User: The target is the bacterial nicotinamide-nucleotide amidohydrolase PncC, and the binder is a nanobody.

Target: MFIKNNIKKILKKKYKIAIAESCTGGRICYELTKISGISKIFISGVIAYSNSSKIKILNVKKESLIKYGAVSKEVAIEMAKNILKITKSDYSISTTGISGPTGFSKKKPLGLVYIAISNKKITKVYKNIFKGSRINIQKKATEKSIELLVKNF

Starting design: QVQLAESGGGLVQAGGSLRLSCAASGRLSSLDALGWFRQAPGKERDFVAGIDTEDSSTYYADSVKGRFTITRDNYKNTLYLQMDSLKPEDTAVYYCKGLDFDIRRSFEAEVWGQGTLVTVSS

Modelled complex:
Amino acid sequence: MFIKNNIKKILKKKYKIAIAESCTGGRICYELTKISGISKIFISGVIAYSNSSKIKILNVKKESLIKYGAVSKEVAIEMAKNILKITKSDYSISTTGISGPTGFSKKKPLGLVYIAISNKKITKVYKNIFKGSRINIQKKATEKSIELLVKNF
Amino acid sequence: QVQLAESGGGLVQAGGSLRLSCAASGRLSSLDALGWFRQAPGKERDFVAGIDTEDSSTYYADSVKGRFTITRDNYKNTLYLQMDSLKPEDTAVYYCKGLDFDIRRSFEAEVWGQGTLVTVSS
């Protein structure tokens, strides 16, 4: 109910949106596309799961990946800004993070997910640490992303 | 999977020079980018220098620009960090890092060496 009700609020606006996902695996796009009429606002979703796809599809800078790694505020910002530019959308959202059960470190804990939201003028990035299994982390990151998108629409 | 090993650390006086080496068990060319990081006592691991293996573009932290040079020798399969005009604040454990931007199957997108200690005395 939470996701569906938030998506219905988005449908009333005329803004176009694009989604750049990594750790969420397409879940944001999936939740959006369950709603009848979403094609009026939803332009495109990209799952840039590998570093190579972040570079080749989303034009993420190799320098940013070398310097900060894929799970970083800097890469989340680039993913959001670049999908916005590529699709000529009004708003975009990106996710990059660590769903587990492996891939975490002392500096980057399990459940760390950066969510960035961008329009032509401003980009906001949110650091989150979600708890639970791989699937729970992905679901929570998806819910938070849609909440933040509605909040900034 | 590539394994990395650093060498060349040691004690050096301020203003001196040192060259670090990072040897690989697999081909360095199989990695998309290479870099050096350092961890000073009580600090987090920080970026020092990086190199793109495709076009050889180099990147440096502001604190080391003009003093440090990252290079790669494909024949020796070795990454180097030339450190000149060393300062006491350069004292740290230095780590070699490799990135695989085109992950087909790996437990980790990054590979790290064990570290080599550099101590710069005043």

How does this design sit on the target?

Reply: Every structure and outcome here is predicted, and none is measured. Numbering runs sequentially along each chain, with no antibody scheme.

The binder's Ala33, Phe47, Tyr59 and Leu99 gather around Ile66 on a target helix. In CDR2, Asp52 and Glu54 form salt bridges with target Lys62, while Phe101 in CDR3 rests against target Asn51 and Ile55. The framework holds target Lys107 through a salt bridge from Glu44 and a backbone hydrogen bond from Arg45.

User: Does the first trial, G50F with D102E, favour binding or disfavour it?

Reply: It is predicted to disfavour it. Binder Gly50 in CDR2 only grazes target Ile66, and Asp102 in CDR3 has no stable contact. The variant cannot be placed with confidence, so contacts cannot tell which mutation is responsible. The starting design remains the current lead.

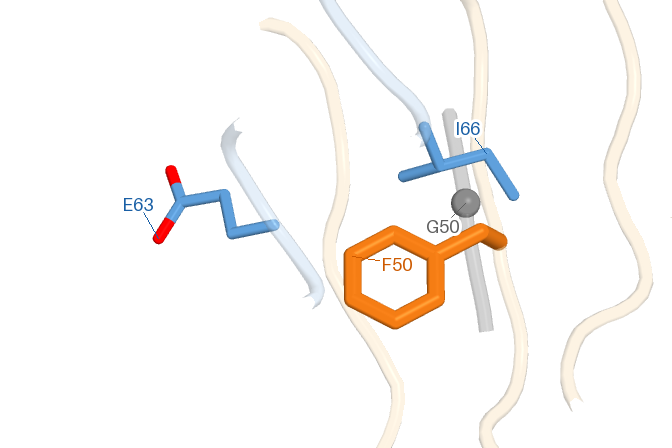
G50F beside target Glu63 and Ile66, with the old side chain gray, the new one orange and target residues blue. Dashes in these pictures mark polar contacts in a single prediction; the discussion ignores those that don't recur across predictions.

User: Rate L99I as positive, negative or null for affinity.

Reply: Positive, by prediction, and it becomes the current lead. This CDR3 residue lies against target Ile66 before and after. Isoleucine branches closer to the backbone, which may fit that surface better.

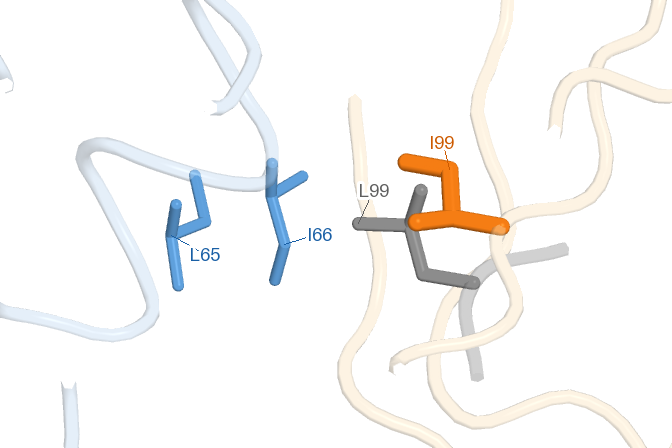
L99I with target Leu65 and Ile66.

User: Relative to the current lead, is F101H a tighter or a looser binder?

Reply: Looser, as modelled. Binder Phe101 contacts target Asn51, Ile55 and Leu65, whereas histidine settles against Ser52 in a shifted pose. New contacts elsewhere, including a hydrogen bond from binder Lys97 to the backbone of target Ile66, do not compensate. A smaller, polar ring probably suits this partly hydrophobic patch less well.

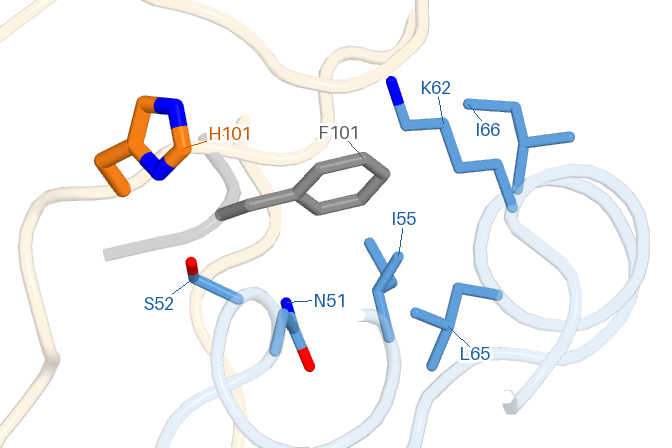
F101H with target Asn51, Ser52, Ile55, Lys62, Leu65 and Ile66.

User: Suppose D52F were present. Would this become a poorer binder?

Reply: No, it is predicted to be about as good, and it is not kept. Binder residue 52 trades its salt bridge with target Lys62 for packing against Ile55, Lys62 and Ile66. The pose moves, binder Asp55 picks up a bridge to Lys62, and binder Arg45 loses its hydrogen bond. Gains and losses seem to cancel.

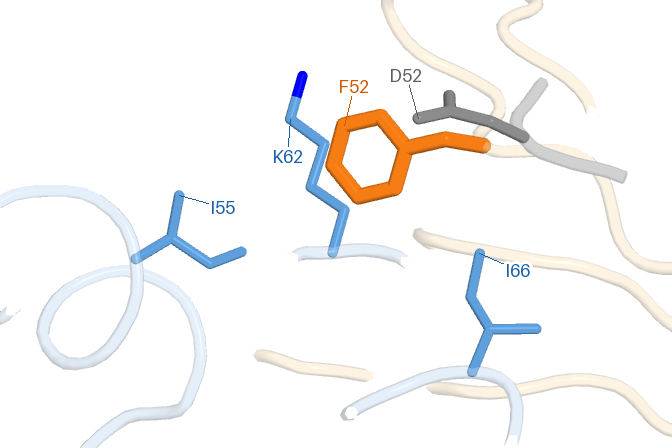
D52F with target Ile55, Lys62 and Ile66.

User: Does G50D with R105V bind more tightly than the current lead?

Reply: No, predicted binding is far weaker. Beforehand, binder Gly50 and Arg105 only brush target Ile66 and Ser50, respectively; afterwards, no reliable pose emerges. Position 50 may have little room for a side chain, but neither trial there isolates it.

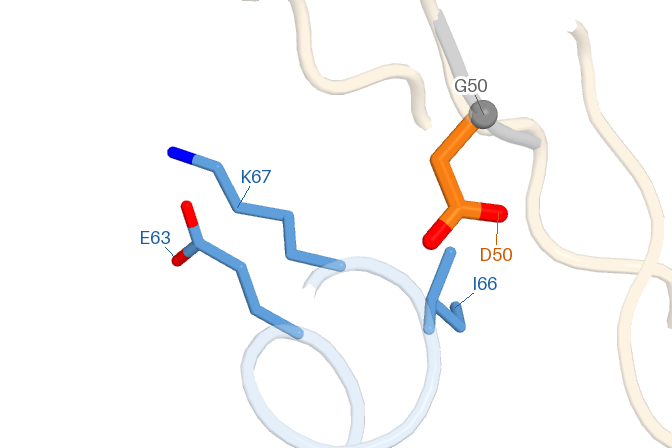
G50D, laid onto the earlier design's pose, with target Glu63, Ile66 and Lys67.

User: Does I99V favour binding or disfavour it?

Reply: It disfavours it in the predictions. Binder Ile99 leans on target Ile66, while valine, one carbon smaller, keeps no steady contact. Binder Lys97 and Phe101 gain hydrogen bonds as Arg45 loses one. Branching alone seems insufficient without the reach.

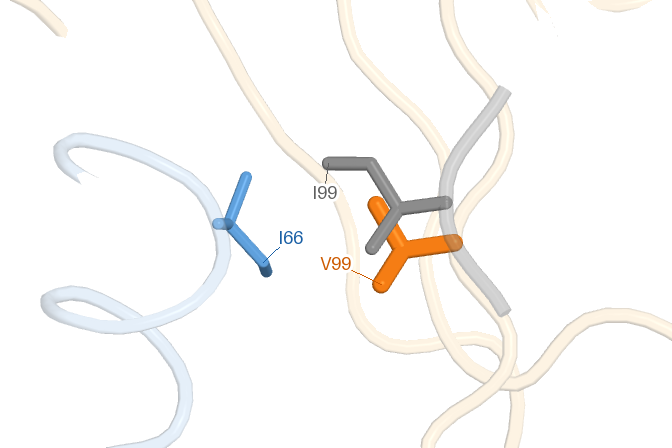
I99V with target Ile66.

User: Is R104P positive, negative or null for affinity?

Reply: Most likely positive, as computed, and it joins L99I in the current lead. Arg104 in CDR3 has no stable partner, and proline only skims target Tyr49 and Ser50. Nearby, however, binder Asp102 and the Phe101 backbone gain hydrogen bonds with target Ser52. Proline may steady the loop in a useful shape, even though binder Arg105 now approaches the similarly charged target Arg134.

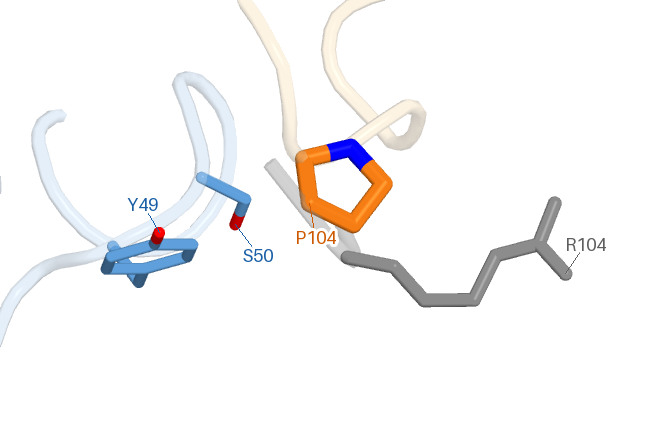
R104P with target Tyr49 and Ser50.

User: Is F101V tighter or looser than the current lead?

Reply: Looser, by prediction. Binder Phe101 now spans target Asn51, Ser52, Ile55, Lys62 and Leu65. Valine merely grazes Ser52, the backbone hydrogen bond disappears and the pose changes. It is probably too small to cover the patch.

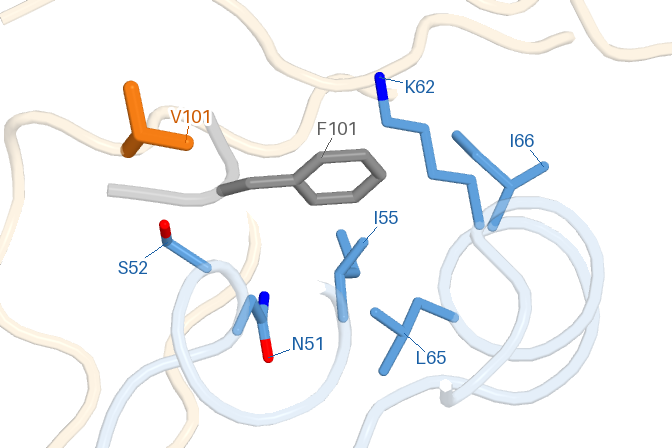
F101V with target Asn51, Ser52, Ile55, Lys62, Leu65 and Ile66.

User: Would L34D together with F107M make a poorer binder?

Reply: Yes, a poorer one is expected. Residue 107 in CDR3 meets target Gly103 either way, and residue 34 in CDR1 has no lasting contact in either form, yet the pose shifts. Position 34 usually faces a nanobody's core, where a charge could be disruptive, but the two effects are not separated.

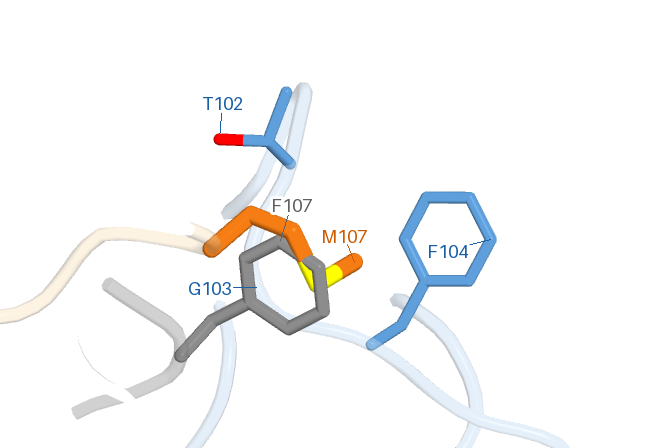
F107M, with the old binder laid onto the new pose, beside target Thr102, Gly103 and Phe104.

User: Does D102N bind more tightly than the current lead?

Reply: No, modelled binding is essentially unchanged, so Asp102 stays. Both side chains hydrogen-bond to target Ser52, suggesting that the negative charge is dispensable.

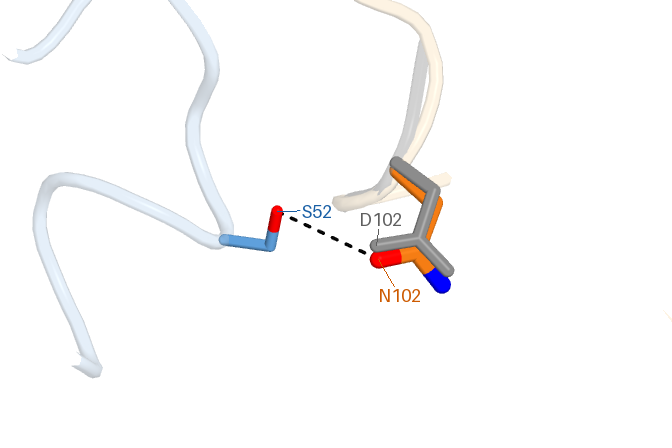
D102N with target Ser52.

User: Does I99L with R105N favour binding or disfavour it?

Reply: Neither, the predictions suggest, and the pair is not kept. Leucine only lightly touches target Asn51, Leu65 and Ile66. Asparagine brushes target Val71, giving up arginine's hydrogen bond to Thr102 but also its closeness to Arg134. Relief from repulsion might offset the lost contacts.

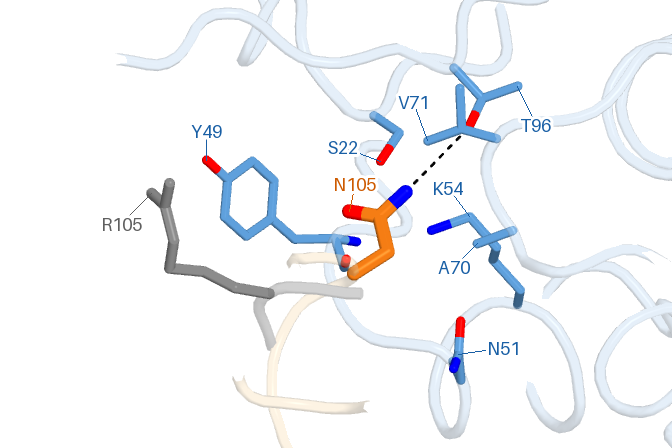
R105N with nearby target residues including Tyr49, Asn51, Lys54 and Val71.

User: How does E54K rate for affinity?

Reply: Null, as predicted, so Glu54 stays. Its salt bridge with target Lys62 disappears, and lysine finds no stable partner. That bridge apparently adds little, perhaps because water competes for the charges.

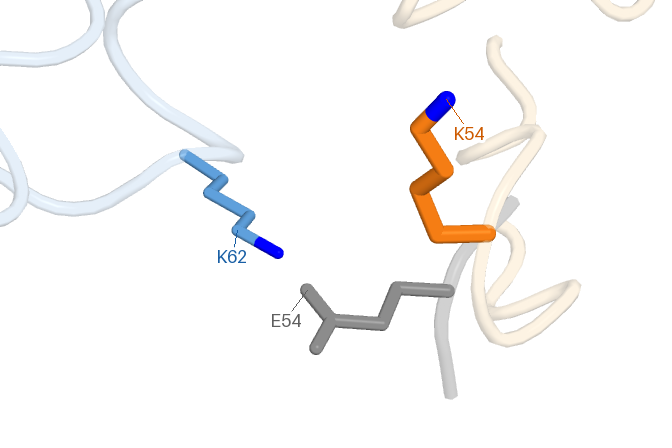
E54K with target Lys62.

User: Is A33M with D102T tighter or looser than the current lead?

Reply: Neither; computed affinity is about the same, and the current lead stands. In CDR1, methionine keeps alanine's contact with target Ile66 and adds Lys62, while threonine in CDR3 loses the hydrogen bond to target Ser52. These changes may cancel, or both may matter little.

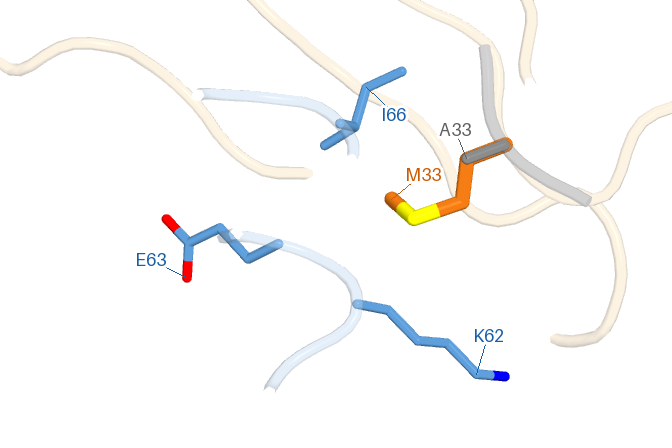
A33M with target Lys62, Glu63 and Ile66.

User: Suppose F101I were present. Would binding be poorer?

Reply: Yes, far poorer by prediction. Isoleucine retains target Asn51 and Lys62 but loses Ser52, Ile55 and Leu65. The binder shifts, and its Glu54 and Phe107 lose contacts too. Together with histidine and valine, this suggests that the site needs a broad, nonpolar ring.

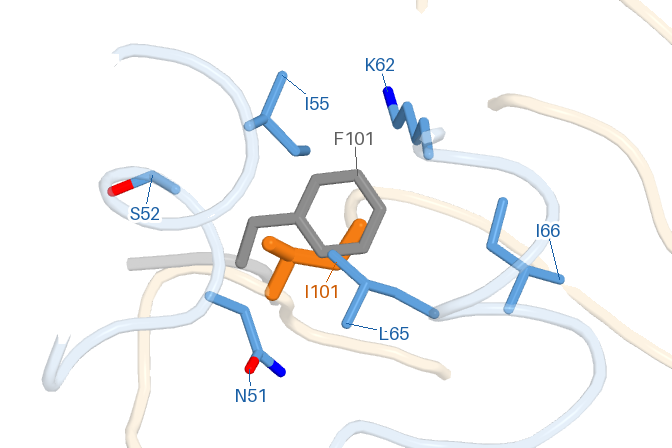
F101I with target Asn51, Ser52, Ile55, Lys62, Leu65 and Ile66.

User: Does A33L bind more tightly than the current lead?

Reply: Yes, it is predicted to, and it is carried forward. Leucine reaches target Lys62 as well as Ile66. Binder Phe47 and Lys97 also gain contact with Ile66, and Ile99 with target Leu65, although Tyr59 leaves Ile66 and Phe101 leaves target Ser52. Fuller packing around the helix may explain the gain. Methionine reaches the same residues without benefit, so either shape matters or D102T masks a gain in that trial.

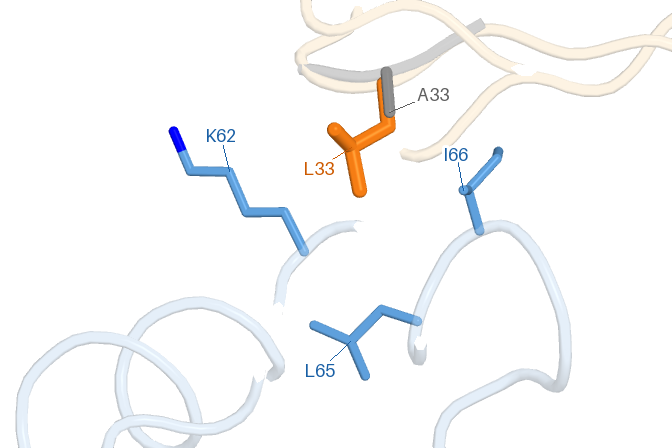
A33L with target Lys62, Leu65 and Ile66.

User: Does Y59F with F107E favour binding or disfavour it?

Reply: It favours it, as modelled, and both mutations enter the current lead. Binder residue 59 stays against target Glu63 without its hydroxyl. Glu107 keeps phenylalanine's contacts with target Ile98 and Gly103 but loses Val71. Binder Arg105 gains hydrogen bonds to target Thr102, while binder Ser106 loses a backbone bond to Asn51. CDR3 may be better seated, but neither mutation can take the credit alone.

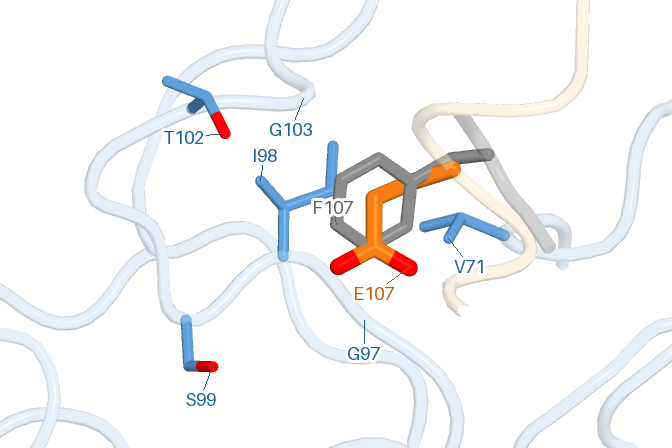
F107E with target Val71, Gly97, Ile98, Ser99, Thr102 and Gly103.

User: Rate D102Y as positive, negative or null for affinity.

Reply: Negative, by prediction. Binder Asp102 has no steady target contact in the current lead, and neither does tyrosine. However, binder Ser106 loses its hydrogen bonds to target Asn51, so the bulky ring may disturb the loop indirectly.

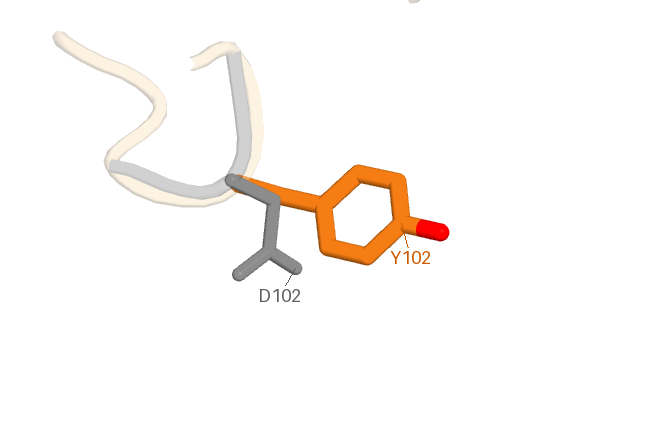
D102Y, with no target residue close enough to be drawn.

User: Which design is best overall?

Reply: The one carrying A33L, Y59F, L99I, R104P and F107E. It is predicted to bind far better than the start, with a confidently modelled interface.

Final design: QVQLAESGGGLVQAGGSLRLSCAASGRLSSLDLLGWFRQAPGKERDFVAGIDTEDSSTFYADSVKGRFTITRDNYKNTLYLQMDSLKPEDTAVYYCKGIDFDIPRSEEAEVWGQGTLVTVSS

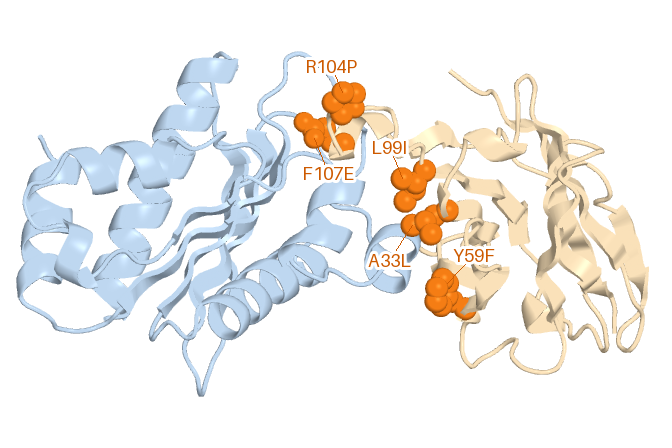
The final complex, with the target pale blue, the binder pale orange and side chains that differ from the start as orange spheres.

User: What does this target want from a binder?

Reply: The predictions favour hydrophobic packing around target Leu65 and Ile66, supplied by binder Leu33, Phe47 and Ile99, and a phenylalanine at binder position 101 against target Asn51, Ser52 and Ile55. They also favour Pro104, probably for loop shape, and Phe59 with Glu107 as a pair. Polar CDR3 residues complete the modelled interface: Arg105 and Glu108 hydrogen-bond to target Thr102, and Ser106 to target Tyr49, Asn51 and Lys54. The binder's negative charges at 52, 54 and 102 each appear replaceable.

On the binder, the predictions argue against histidine, valine or isoleucine at 101, valine at 99 and tyrosine at 102. Replacing Gly50 or putting a charge at 34 also looks risky, though that evidence comes only from paired mutations.